User: A lysine on one of the target's strands lies against all three CDR loops of this nanobody. The target is a Type VII secretion protein from Streptococcus, possibly just one domain of it.

Target: MKIITVGIKWREQIYDLKLPTQVSFKRVKELICESFSMMNQELPSHFDLQVTNKSIVFYDDDQIADFPLGNGDQLEIVGRKK

Starting nanobody: QVQLQESGGGLVQAGGSLRLSCAASGRTFSINLVGWFRQAPGKEREFVAAIFLRLGVTNYADSVKGRFTISRDNAKNTVYLQMNSLKPEDTAVYYCAASGIFPRGDDFDYWGQGTQVTVSS

Structure prediction before any mutation:
């Protein structure tokens, strides 16, 4: 079992988020959207996550556990153009 | 702003079963993760099981896999730990802990007072 804490960066703010590593990228995006909605913050309707200092691109079906992510890593929300 | 209260502990013979309950009150809608930890005398607190409430994902320590099951009852804001095939080594104070959606740091934000589980041989 692995639970990690990552930083989610949006508009110059960093929010800690605990994640299981056995979860798809799609489910992580859904959790992020729900979490920001609870804080009354709007996110882009379409966005990617960009891992700081690592060349990682996530697709919806990717499993987080398949990537070199760990505690303290930072993921930035980057809006996509339409 | 969240309060956690454990119940269901007690004395049980090896091979027996107990179900622990963790009732949450207060601002419970902000909770993302609920976990159970245990601490035996003279030992460090150790992870037992966790459930991510929104994701529905469960995690278990290797020492309890196949014997313990964590579950939830959303209607009662309660998380359960079903403990089967108990061993003397499971004797400990069991703590419920919860983490908000955006916790501060690596630790869990809220802790209960603990409930004693004693497994006799």

What surrounds that lysine?

Model: It is target K18, near I3, Y15, D16, L17, L19 and P20, mostly strand residues. Alongside runs a helical surface bearing R27, L31, S35, F36, M38 and M39. Numbering is sequential along each chain and follows no antibody scheme. All structures and binding outcomes here come from computation, not measurement.

User: Each variant is compared with the baseline, the best design so far. What does F29A/L55Y do to the starting nanobody?

Model: It is predicted to be strongly deleterious. Originally, binder F29 in CDR1 rests against target M38, while L55 in CDR2 meets target P20, R27 and L31 and has a backbone hydrogen bond to R27. The variant cannot be placed reliably, so its contacts are unknown. Either the lost ring at 29 or the added bulk at 55 could be responsible.

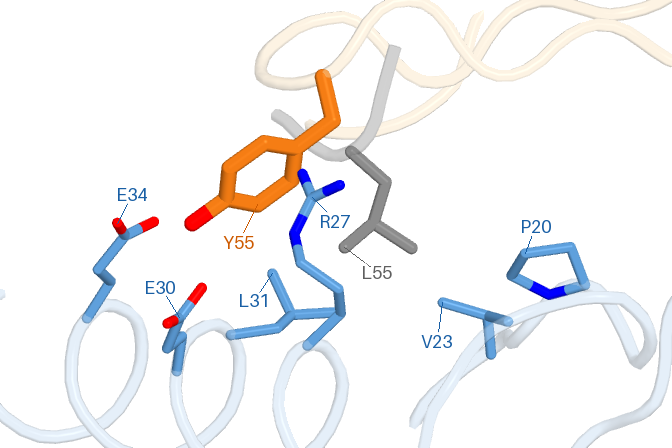
L55Y, with the variant laid onto the earlier design's pose near target P20, R27 and L31, shows the old side chain in gray, the new in orange and target residues in blue. These views use one predicted model apiece and draw its polar contacts as dashes; the description keeps to bonds found in a majority of the models.

User: And R54I, in CDR2?

Model: That is a predicted gain, and it becomes the baseline. The arginine lies against target L31 and M38. Isoleucine keeps both and adds E34, while binder I101 picks up target M39. A compact hydrophobic side chain probably suits this greasy stretch of helix better than a long, charged one.

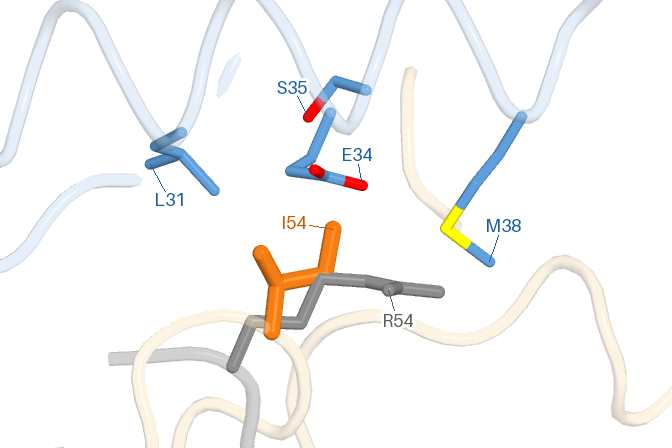
R54I is shown with target L31, E34, S35 and M38.

User: What about L55W/D107L?

Model: This is a far poorer predicted binder, with no trustworthy placement on the target. In the baseline, binder L55 sits among target P20, R27 and L31, and D107 in CDR3 only grazes target K18. Tryptophan may be too large, but removing an acid near the lysine could also matter.

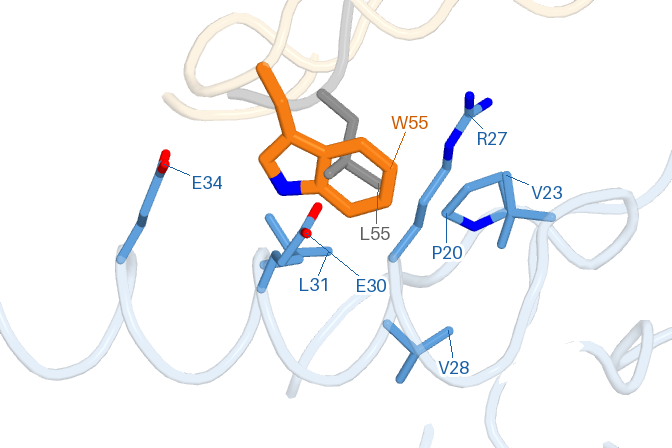
L55W is shown near target P20, R27, L31 and E34.

User: How does F29Y fare?

Model: It is predicted to be neutral, so the baseline stays. Either ring only brushes target M38, which presumably leaves the added hydroxyl little to do. Framework residue F47 loses touch with target I3 at no apparent cost.

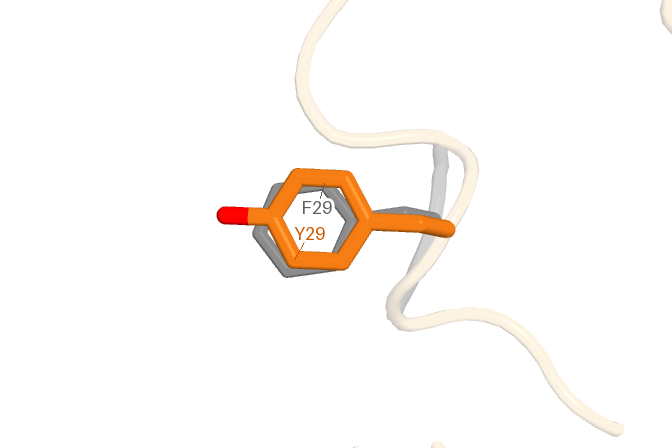
F29Y is shown with no target residue close enough to draw.

User: And F29Y/L55I together?

Model: Predicted binding is about the same, and neither swap is kept. Binder Y29 still skims target M38. I55 retains the backbone bond to target R27 and the contact with L31, but leans on E30 instead of P20 and R27. Binder F52 gains target L31 while F102 loses target S35, so the changes may offset each other.

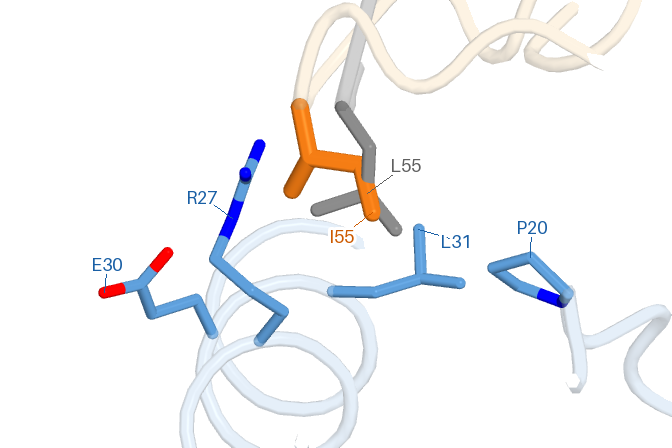
L55I is shown with target P20, R27, E30 and L31.

User: What does R104N do in CDR3?

Model: It is neutral in the predictions and is set aside. Neither side chain holds a steady contact with the target, which likely explains the indifference. Binder F47 again slips off target I3.

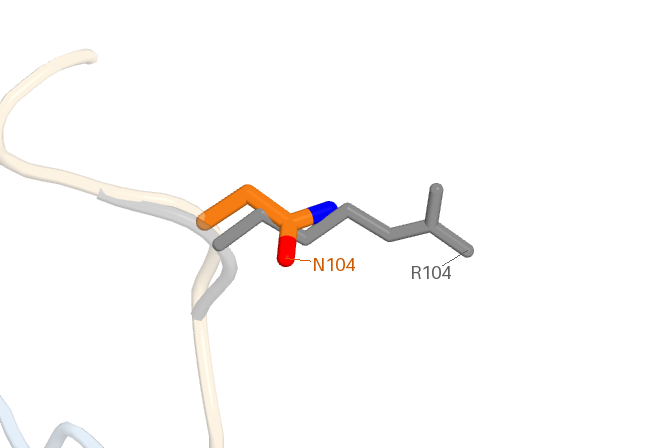
R104N is shown with no target residue near enough to appear.

User: What about N59V/P103S?

Model: The pair is predicted to boost binding, and both swaps join R54I in the baseline. In CDR2, N59 touches target I3, whereas valine reaches K2 as well. In CDR3, P103 rests on target D16 and K18; serine stays against K18 and forms a backbone-to-backbone hydrogen bond with D16. Proline lacks an amide hydrogen and restricts the backbone, so replacing it may help the loop fit the strand.

Binder G105 and D107 also gain backbone hydrogen bonds to target K18, and framework D62 forms a salt bridge with target K2, though binder L33 loses target I3. Neither swap can be credited alone.

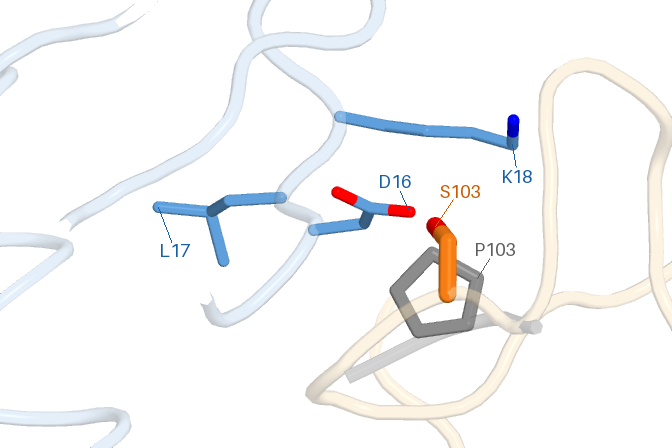
P103S is shown beside target D16, L17 and K18.

User: How does F52L in CDR2 turn out?

Model: It brings a large predicted loss. The phenylalanine spans target I3, K18, L19 and P20, while leucine reaches only P20 and L31. Binder I54, V57 and I101 lose contacts with target L31, P20 and M39 respectively, though F47 gains target K2. Hydrophobicity alone seems insufficient; the broad ring probably also seats its neighbors.

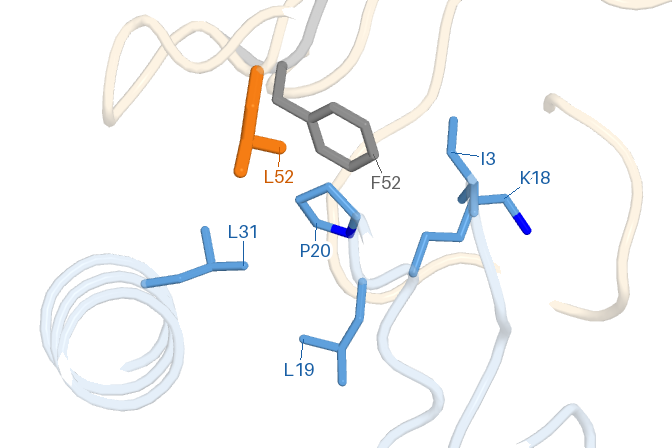
F52L is shown among target I3, K18, L19, P20 and L31.

User: And F52E?

Model: This swap is predicted to diminish binding sharply. Of the ring's partners, glutamate keeps only target P20, and it forms no salt bridge with K18. Binder D106 loses its backbone bond to that lysine, although L33 regains target I3. A charge is probably costly in this largely nonpolar spot.

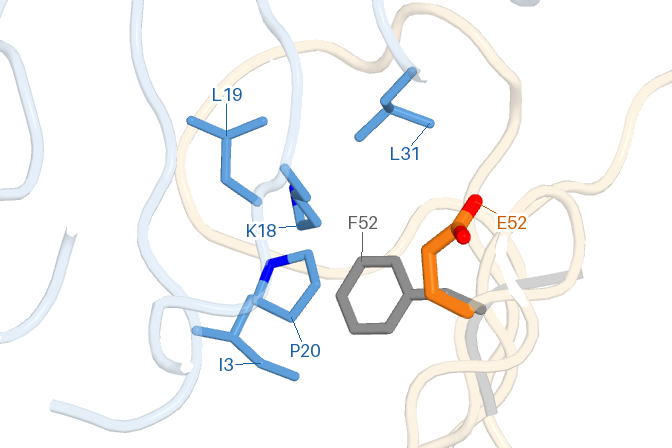
F52E is shown with target I3, K18, L19, P20 and L31.

User: What happens with L55F/D106G?

Model: The variant is a poorer predicted binder and is dropped. Binder F55 lies along target R27, E30, L31 and E34, giving up leucine's P20 contact and backbone bond to R27. G106 preserves the aspartate's backbone bond to target K18, but binder G105 loses its own. The ring may displace CDR2, or glycine may loosen CDR3.

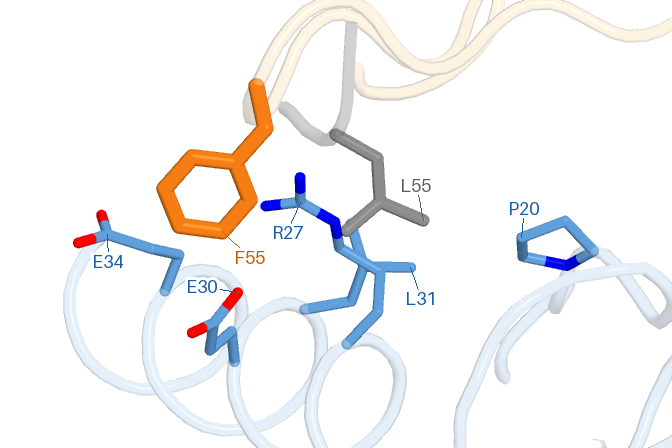
L55F is shown with target P20, R27, E30, L31 and E34.

User: What about I101L in CDR3?

Model: It is predicted to be deleterious. Isoleucine touches target S35, M38 and M39, while leucine holds only M38. Binder F102 gains a contact with target D16, and S103 a hydrogen bond to target K18, apparently without compensating. The two side chains are isomers, so the position of the branch likely decides the fit against the helix.

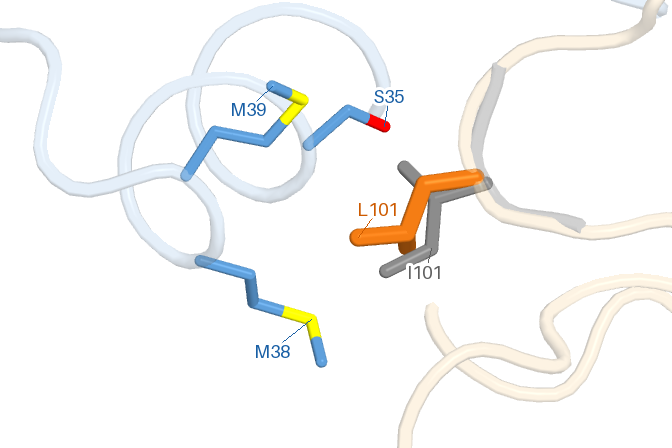
I101L is shown against target S35, M38 and M39.

User: And S103D?

Model: Predicted binding is essentially unchanged, so serine stays. Aspartate only grazes target D16 and K18, giving up serine's backbone bond to D16. Binder G105 bonds to D16 instead, while D106 loses its bond to target K18. The loop seems able to rearrange its hydrogen bonds at little net cost.

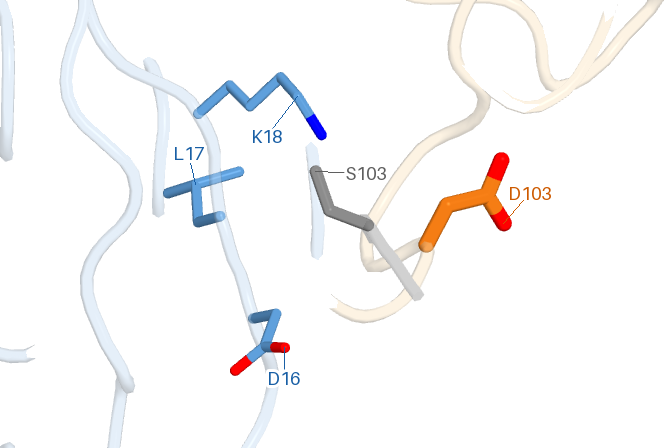
S103D is shown beside target D16, L17 and K18.

User: What does L55I do by itself on the present baseline?

Model: It is predicted to be beneficial and is carried forward. Isoleucine keeps the backbone bond to target R27 and the L31 contact, trading leucine's packing against P20 and R27 for E30. That same trade accompanies the neutral F29Y/L55I result, so these contacts do not explain the gain. The absence of F29Y or the presence of N59V/P103S may matter.

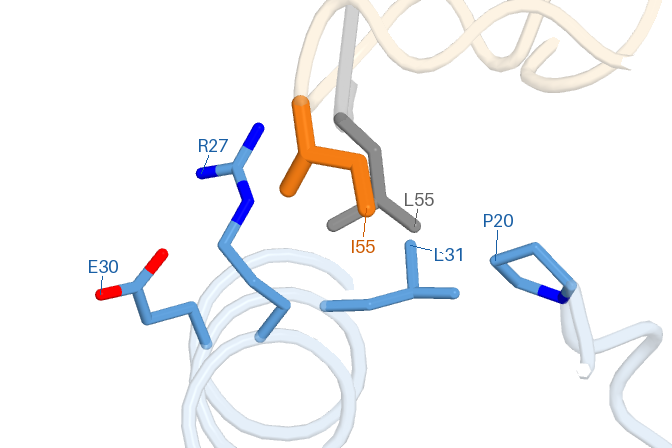
L55I is shown near target P20, R27, E30 and L31.

User: How about V57T in CDR2?

Model: The prediction is neutral, and valine remains. Both side chains rest on target P20 and V23. Threonine has nearly valine's shape, which may count for more here than polarity.

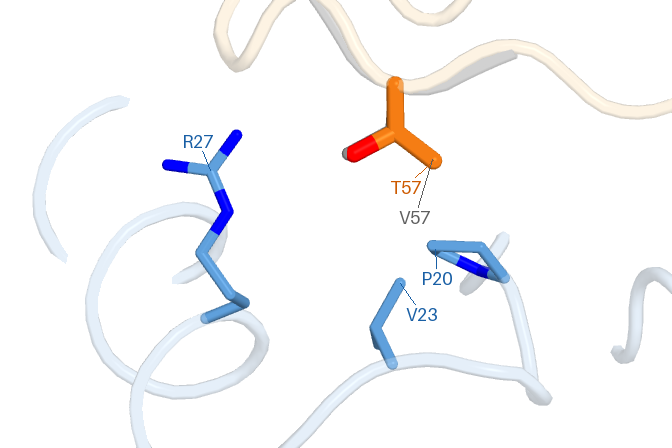
V57T is shown with target P20, V23 and R27.

User: And S30N in CDR1?

Model: It makes no real difference to predicted binding and is not adopted. Serine has no lasting target contact, and asparagine just brushes target M39, probably too lightly to matter.

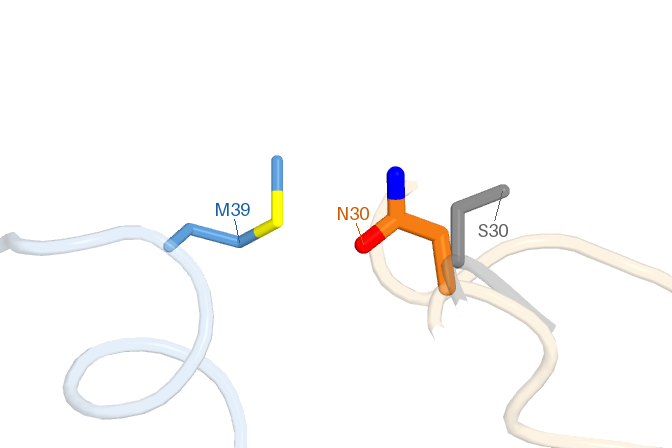
S30N is shown near target M39.

User: What comes of A50S/V59K?

Model: A large predicted loss, with no dependable binding geometry. In the baseline's CDR2, A50 lightly touches target I3, and V59 lies against target K2 and I3. Lysine would put a positive charge beside K2, and serine would add polarity near I3. Either could be the cause.

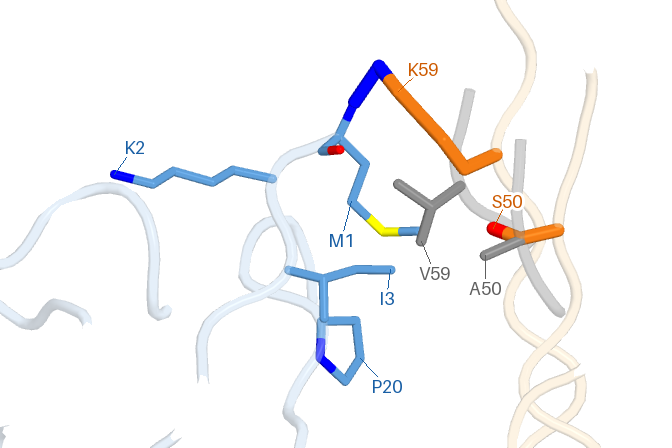
V59K and A50S are shown near target M1, K2, I3 and P20.

User: What about F52D?

Model: It is a much poorer predicted binder. The ring now covers target I3, K18, L19, P20 and L31, whereas aspartate makes only glancing contact with K18, P20 and L31. In CDR3, S103 loses its bond to target D16, and D106 and F108 lose their hold on target K18. New contacts, including a hydrogen bond from binder S99 to that lysine, do not make up for it. As with leucine and glutamate, the missing ring is the likely problem.

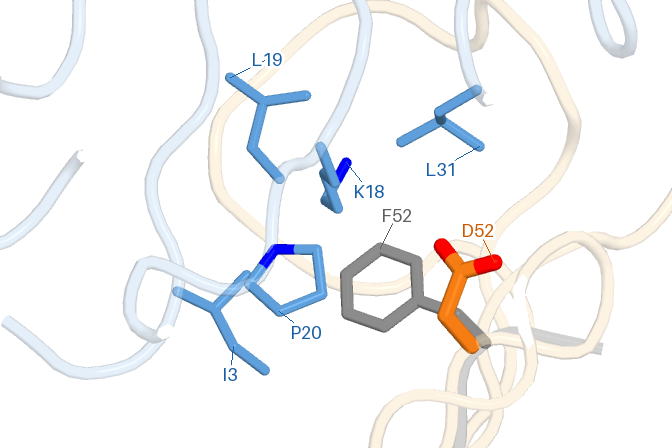
F52D is shown among target I3, K18, L19, P20 and L31.

User: And S99D/D106G, both in CDR3?

Model: Together they are predicted to be neutral and are not kept. Binder D99 retains serine's contact with target K18 and adds a salt bridge. G106 loses the aspartate's backbone bond to K18 and only skims it and target T5. A gain and a loss may cancel, though the pair cannot establish that.

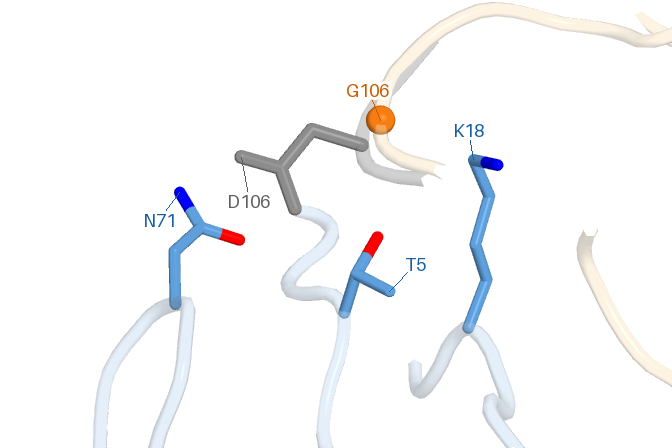
D106G is shown with target T5, K18 and N71.

User: Which design comes out best overall?

Model: The one carrying R54I/L55I/N59V/P103S. It is a far better predicted binder than the start, with a confidently modelled interface.

Final nanobody: QVQLQESGGGLVQAGGSLRLSCAASGRTFSINLVGWFRQAPGKEREFVAAIFLIIGVTVYADSVKGRFTISRDNAKNTVYLQMNSLKPEDTAVYYCAASGIFSRGDDFDYWGQGTQVTVSS

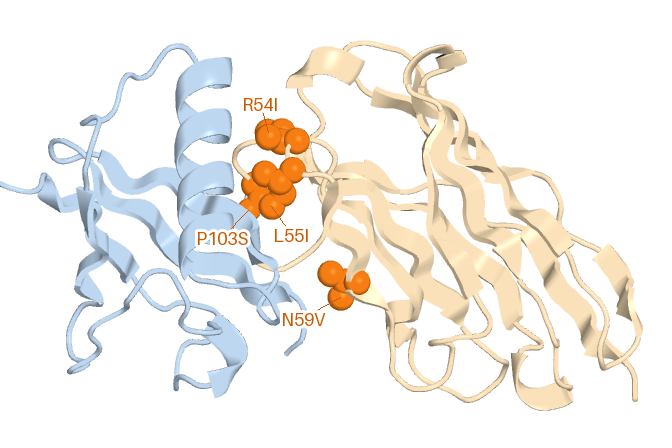
The final complex shows the target in pale blue, the binder in pale orange and the side chains that differ from the start as orange spheres.

User: What does this target want from a binder?

Model: The predictions favor phenylalanine at binder position 52, covering target I3, K18, L19, P20 and L31. Along the helix they favor isoleucines at binder 54, 55 and 101, though the gain at 55 appears in only one of two settings. Binder F102, never swapped, bridges target Y15 and L17 to S35, F36 and M39.

At the strand, the favored design uses its CDR3 backbone for hydrogen bonds, from S103 to target D16 and from G105, D106 and D107 to target K18. Binder V59, favored jointly with S103, covers target K2 and I3, with D62 pairing with K2. Binder positions 30, 57 and 104 tolerate the swaps tried, as does 29 with tyrosine.

The predictions argue against leucine or an acid at binder 52 and against leucine at 101. Aromatics at 55 and lysine at 59 also look unfavorable, although each appears only alongside another swap.